A nanobody against the G39P N-terminal domain

Our starting design is a nanobody modelled against a helical patch on a replicative helicase inhibitor G39P N-terminal domain-containing protein from an unclassified Clostridium.

Target: MNKEVFKEQMDILLIAYPNWRIKETDPTTMKVWYESLTENGFNDDNFPKVVKAYMTKECLPPTIASLIDCKKRNGLYEKKKPKLNFVYRDL

Starting nanobody: QVQLVESGGGLVRPGGSLRLSCAASGSSIKTLIMGWYRQAPGKQRELVARIFTNGVTNYADSVKGRFTISRDNAKNAVYLQMNSLKPEDTAVYYCNAISARYGREDYWGQGTQVTVSS

In silico complex, binder last:
């Protein structure tokens, strides 16, 4: 995920959830969030969509887990190439 | 950098309507989080409505269902439609812009007076 996209979306969430007790100025905290979200399939395409979906439905500030759950509930996965090996052999 | 000018304030009877406008210059509002705040005499400034760059809106509980924030990026303007106005809505209304690109810097208009009185 592009770091500028990450920072912009985190800033949107920080403004939307003013009671969020995240230490945004701590580089270690922000590195953990960036790496955790990236490792869980967040990218430049889906992270803004997940943030928008989260903000429309959730009253509580996000966690890494709740953003992952929001991504799953909305079907906002990274795109994958089709797996062809099962289609031809199973017939 | 961003200049904000409010208009559309005035005197209205209870139950009436007003439409506030905020004209922005110096930068496009397309990348800004826009909002309306109000301050009544002797009270703290409070958020009334906010519209994010992704189109999500937030409202104070006291105005939900009565007020609507909207943005027009082509006109570089933000609006607050105020319906079913009450005396407690009497305040100076301020346009606000927040830029995430510059450490979440706030920009403020000069304000427009709204007075709801019989």
């Amino acid at each position: 995920m592009n770091k500028e996209v990450f920072k912009e979306q985190m800033d949107i969430l920080l403004i939307a959830y003013p009671n969020w007790r995240i230490k945004e100025t701590d580089p270690t905290t922000m590195k953990v969030w960036y790496e955790s979200l990236t490792e869980n399939g967040f990218n430049d395409d889906n992270f803004p969509k997940v943030v928008k979906a989260y903000m429309t439905k959730e009253c509580l500030p996000p966690t890494i887990a709740s953003l992952i759950d929001c991504k799953k509930r909305n079907g906002l996965y990274e795109k994958k190439k089709p797996k062809l090996n099962f289609v031809y052999r199973d017939l | 950098q961003v200049q904000l000018v409010e208009s559309g304030g005035g005197l209205v009877r209870p139950g009436g309507s007003l439409r506030l406008s905020c004209a922005a210059s110096g930068s496009s509002i397309k990348t800004l989080i826009m909002g309306w705040y109000r301050q009544a005499p002797g009270k703290q400034r409070e958020l009334v409505a906010r519209i994010f760059t992704n189109g999500v809106t937030n409202y104070a509980d006291s105005v939900k269902g009565r007020f609507t924030i909207s943005r027009d990026n082509a006109k570089n303007a933000v609006y607050l439609q105020m319906n079913s106005l009450k005396p407690e809505d009497t305040a100076v209304y301020y346009c606000n812009a927040i830029s995430a690109r510059y450490g979440r810097e706030d920009y403020w208009g000069q304000g427009t007076q709204v007075t709801v009185s019989s």

Numbering is sequential along each chain, not by antibody convention. The nanobody's Ile33, Arg50, Phe52 and Ile98 gather around target Ile15, and its CDR2 loop also reaches Ala16, Lys52 and Met55. From CDR3, Arg101 forms a salt bridge with target Glu8, and Arg104 with Asp11 and Glu24.

Every structure and outcome here is computed, and none is confirmed by experiment. Each step makes substitutions in the template, the best nanobody so far, and is compared with it.

1. We begin with Phe52→Ile + Arg104→Lys. Phe52 lies against target Ile15, Ala16 and Met55, while Arg104 touches Ile15 and pairs with Asp11 and Glu24. For this binder, the combination is predicted to hinder binding severely, so we keep the starting design. The variant cannot be placed reliably. Losing the aromatic ring or arginine's broad charged tip could be responsible, but we cannot separate them.

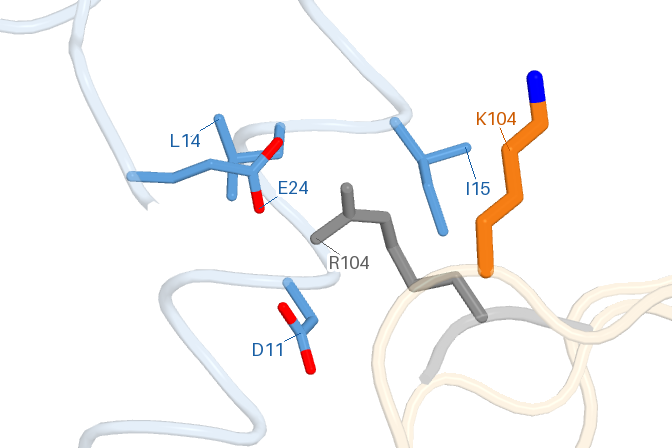
Arg104→Lys laid onto the earlier pose near target Asp11, Leu14, Ile15 and Glu24, with the old side chain gray, the new one orange and target residues blue. Here and below, any dashes link polar atoms that lie close in one sampled model; the text goes by what most predictions agree on, which may be fewer bonds.

2. Next is Ile29→Val, at a CDR1 position with no consistent target contact. The substitution is expected to improve binding, and it enters the template. Valine makes no lasting contact either, so any benefit is presumably indirect, perhaps through the loop's shape.

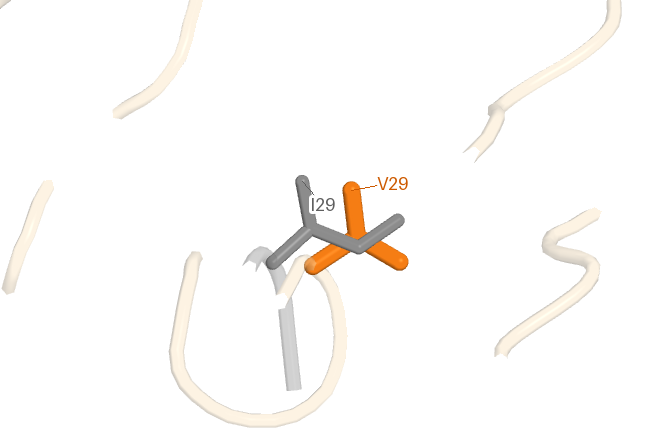
Ile29→Val, with no target residue close enough to draw.

3. Tyr102→Gly removes a CDR3 ring that has no regular partner on the target. Here the predicted binding verdict is neutral, and the template stands. Glycine also stays clear of the target, suggesting the ring contributes little.

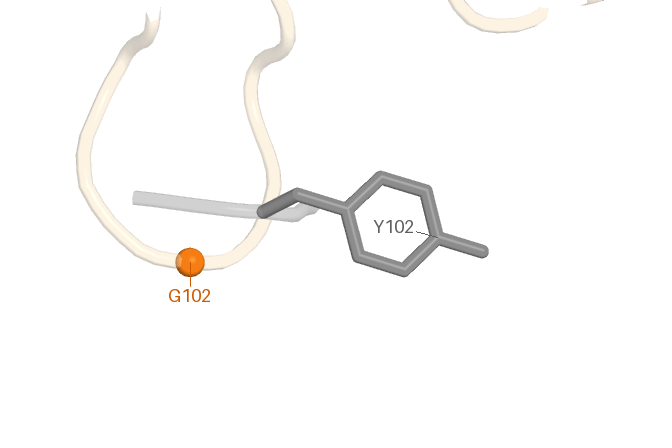
Tyr102→Gly, with no target residue within drawing range.

4. Now take Asn54→Gln + Val56→Ile in CDR2. Asn54 rests against target Lys52 and shares a backbone hydrogen bond with it, while Val56 touches Lys52 and Met55. Together they yield a looser predicted binder, and we keep neither. Both new side chains touch Lys52 and Met55, but the hydrogen bond is gone. The added bulk may shift the loop.

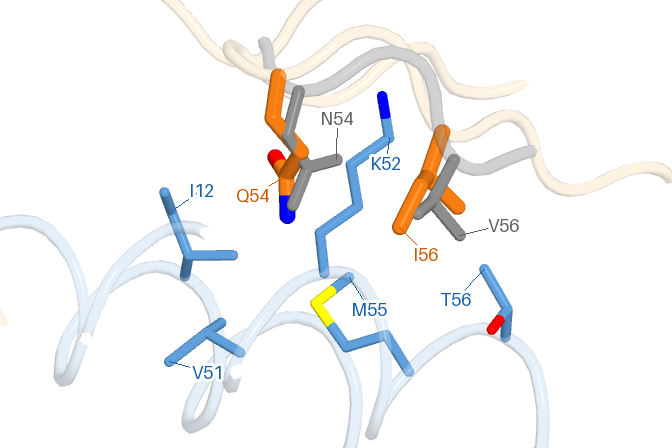
Asn54→Gln + Val56→Ile beside target Val51, Lys52, Met55 and Thr56.

5. Asn54→Gln alone lengthens the residue bonded to target Lys52 by one carbon. This is predicted to hinder binding, and Asn54 stays. Glutamine keeps the hydrogen bond and reaches Met55, and the nanobody's Arg101 gains contact with target Glu8. These contacts don't explain the decline, though a longer side chain may fit less comfortably.

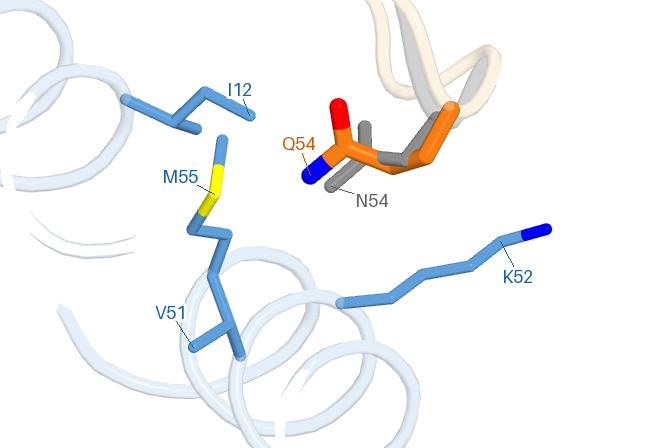
Asn54→Gln near target Ile12, Val51, Lys52 and Met55.

6. Consider Phe52→Trp + Asn54→Lys. In the template, Phe52 nestles among target Ile12, Ile15, Ala16 and Met55, and Asn54 holds Lys52. The pair is expected to weaken binding greatly and is discarded. No dependable binding arrangement emerges. Tryptophan may be too large, or the new lysine may repel the target's Lys52.

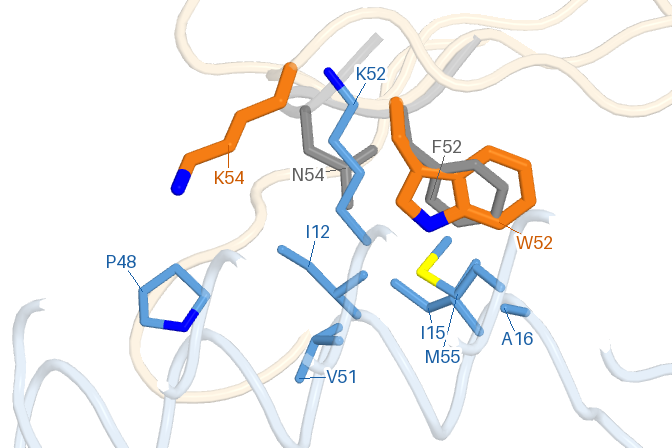
Phe52→Trp + Asn54→Lys laid onto the earlier pose, with target Ile12, Ile15, Ala16, Lys52 and Met55.

7. Asn54→Met + Arg104→His replaces the partner of target Lys52 and the arginine that meets Asp11, Ile15 and Glu24. The computed binding verdict is strongly unfavorable, and the template is unchanged. The variant's position on the target is uncertain. Methionine is longer than asparagine, and histidine is shorter than arginine and mostly uncharged, so either could contribute.

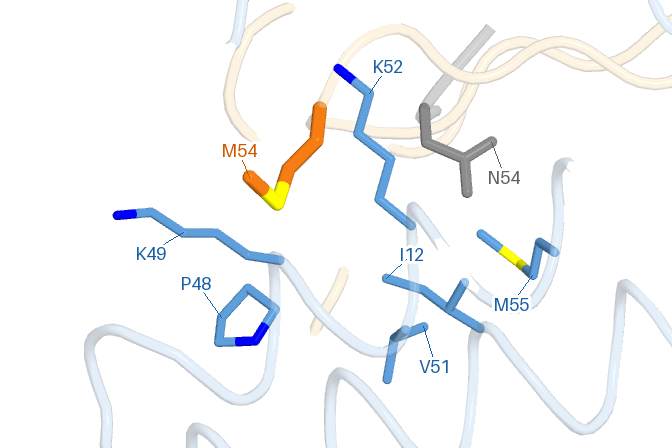
Asn54→Met near target Pro48, Val51, Lys52 and Met55.

8. Asn54→Glu puts a negative charge on the residue that hydrogen-bonds to target Lys52. Applied to this binder, it yields a much looser predicted complex, so we drop it. The model finds no convincing placement, despite the opposite charges. Every replacement tried here is longer than asparagine, which suggests that fit matters more than charge.

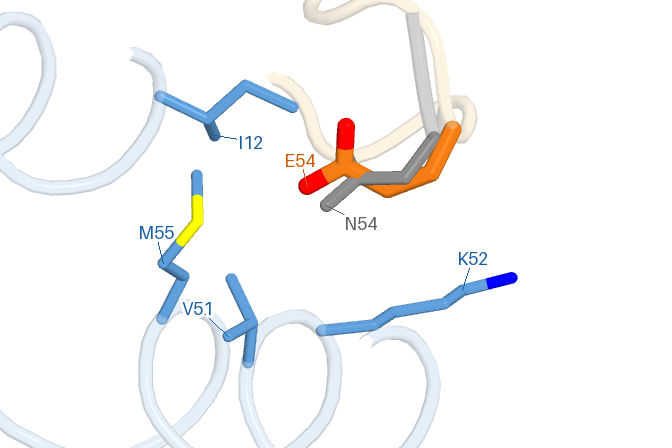
Asn54→Glu with target Ile12, Val51, Lys52 and Met55.

9. Thr53→Val swaps a hydroxyl for a methyl on a CDR2 residue that only grazes target Ile12. For this binder, that is predicted to hinder binding substantially, and threonine stays. Valine actually makes fuller contact with Ile12, so the contacts offer no explanation. Perhaps the hydroxyl helps hold the loop in shape.

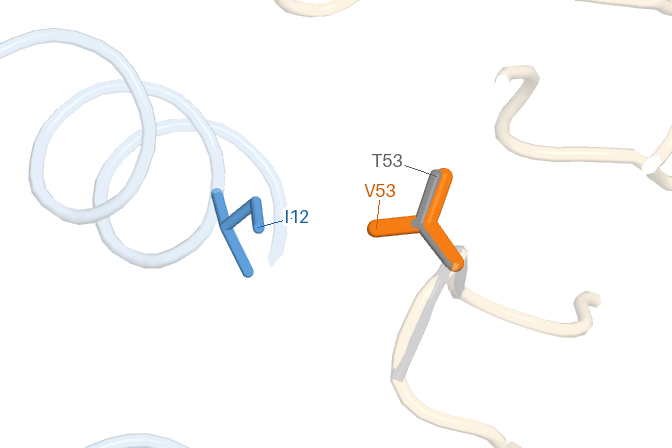
Thr53→Val beside target Ile12.

10. We turn to Thr57→Ile + Asp106→Glu, in CDR2 and CDR3 respectively, where neither residue consistently meets the target. The pair is expected to improve binding, and both join Val29 in the template. Neither new residue settles against the target, so the gain is unexplained and cannot be credited to either alone.

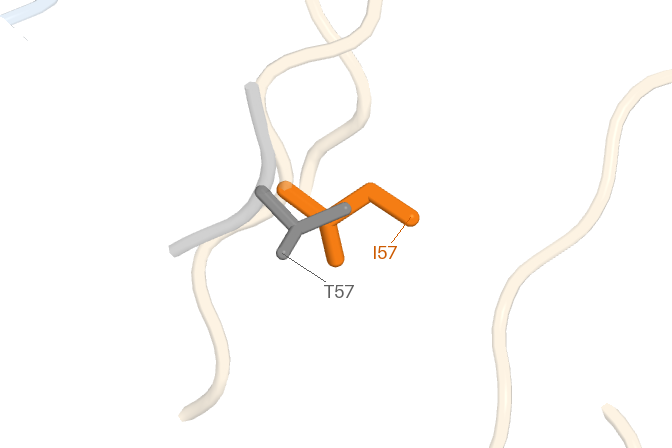
Thr57→Ile, with no target residue near enough to show.

11. Val56→Ala trims a side chain that leans on target Met55. The predicted verdict on binding is strongly unfavorable, so we retain valine. Alanine still touches Met55 but probably covers less of its hydrophobic surface. Since isoleucine brings no rescue in step 4, valine may be about the size this spot accepts.

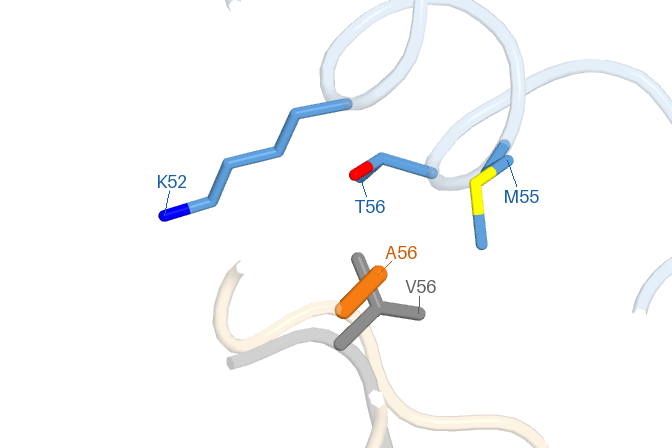
Val56→Ala facing target Lys52, Met55 and Thr56.

12. Arg104→Ser replaces a side chain that runs along target Asp11, Leu14 and Ile15 and forms salt bridges with Asp11 and Glu24. It yields a far looser predicted binder and is set aside. The nanobody no longer has a well-defined position. This substitution stands alone, so it points to the arginine itself, probably both its charge and its reach.

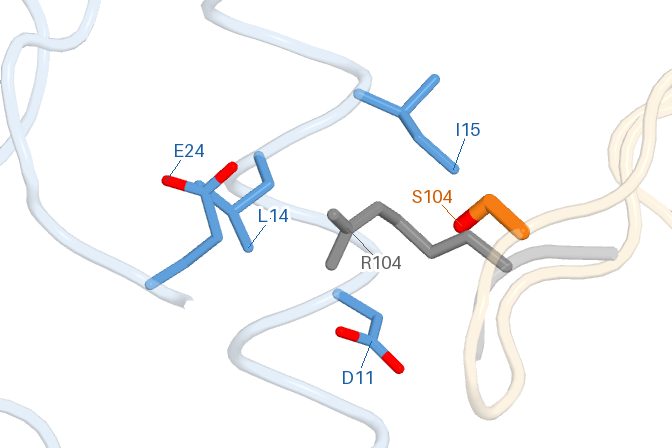
Arg104→Ser near target Asp11, Leu14, Ile15 and Glu24.

13. Ala100→Leu enlarges a CDR3 residue that just brushes target Glu8, Asp11 and Ile12. For this binder, it is predicted to help binding, and it goes into the template. Leucine settles against Asp11 and Ile12, although the nanobody's Ile33 loses contact with target Ile15. The larger hydrophobic side chain plausibly fills space that alanine leaves open.

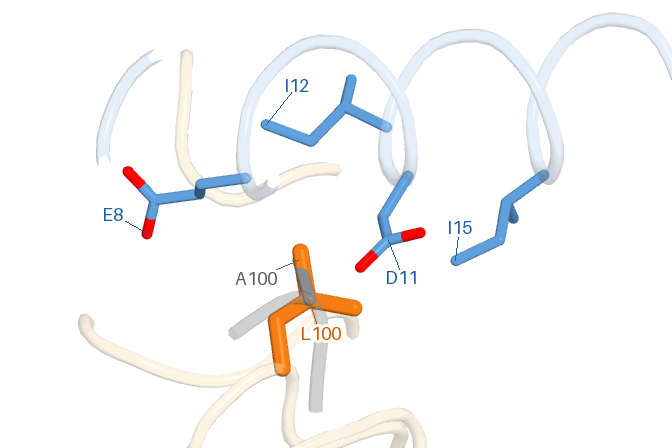
Ala100→Leu with target Glu8, Asp11, Ile12 and Ile15.

14. Glu105→Arg reverses the charge at a CDR3 position without a stable target contact. It is expected to leave binding about as it is, and we keep glutamate. Arginine finds no partner either, which may explain the indifference. Elsewhere, the nanobody's Ile33 regains target Ile15 and its Leu100 loses Asp11.

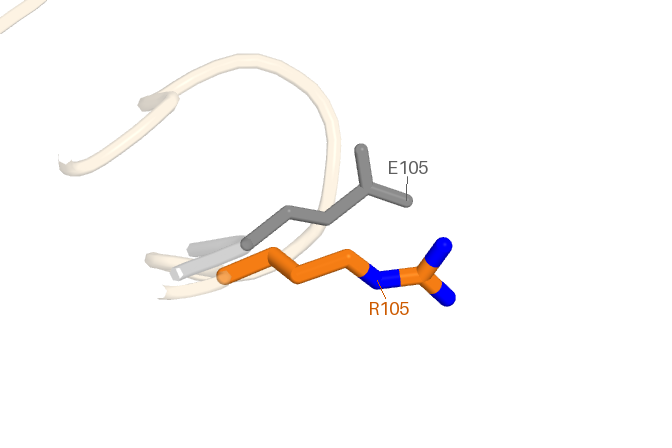
Glu105→Arg, with no target residue close enough to appear.

15. Arg101→Lys changes a residue that pairs with target Glu8 in the starting design but has no persistent contact in this template. The modelled binding verdict is neutral, and arginine stays. Lysine is also unengaged, and the nanobody's Leu100 loses contact with target Ile12. The original salt bridge appears dispensable.

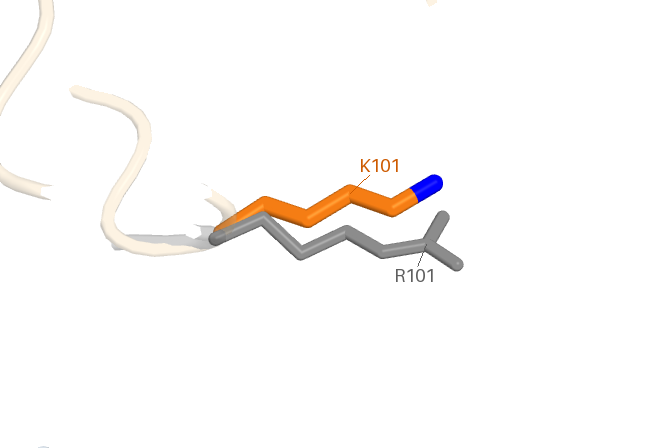
Arg101→Lys, with no target residue in drawing range.

16. Leu100→Gly removes the side chain lying against target Asp11 and Ile12. This yields a much looser predicted binder, so leucine is retained. Glycine only skims Asp11, and the nanobody's Arg104 loses its close packing against that residue. The order of leucine, then alanine, then glycine suggests that filling this space matters, though glycine may also loosen the loop.

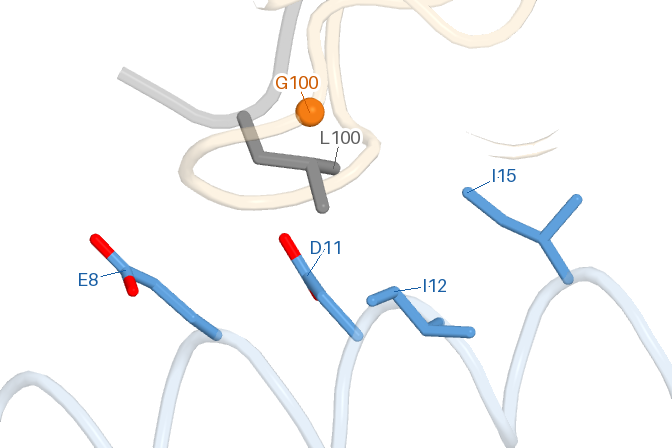
Leu100→Gly beside target Glu8, Asp11, Ile12 and Ile15.

The best design overall is the one from step 13, carrying Ile29→Val + Thr57→Ile + Ala100→Leu + Asp106→Glu. Its interface is confidently modelled, and it is predicted to bind far better than the starting design.

Final nanobody: QVQLVESGGGLVRPGGSLRLSCAASGSSVKTLIMGWYRQAPGKQRELVARIFTNGVINYADSVKGRFTISRDNAKNAVYLQMNSLKPEDTAVYYCNAISLRYGREEYWGQGTQVTVSS

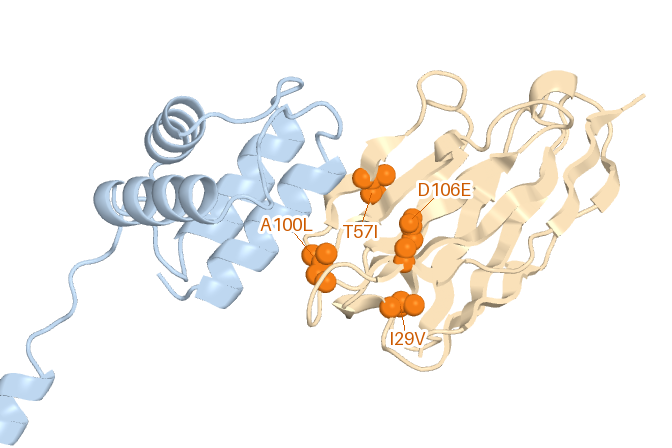
The final complex, with the target pale blue, the nanobody pale orange and side chains that differ from the start as orange spheres.

So what does this target want? The predictions favor covering its hydrophobic patch of Ile12, Ile15, Ala16 and Met55. The nanobody does this with the aromatic Phe52, whose replacements are tested only in pairs, while Arg50 and Ile98 also meet Ile15. The models prefer a compact branched side chain, Val56, against target Met55, and a larger hydrophobic one, Leu100, against Asp11 and Ile12. At the polar edges, they favor the long, positive Arg104 for target Asp11 and Glu24, and the short Asn54 for Lys52.

They argue against lengthening nanobody residue 54, replacing Thr53 with valine, or shrinking residues 56, 100 or 104. Positions 101, 102 and 105 tolerate the changes tried, while Val29 and the Ile57 and Glu106 pair are favored for reasons the contacts do not reveal.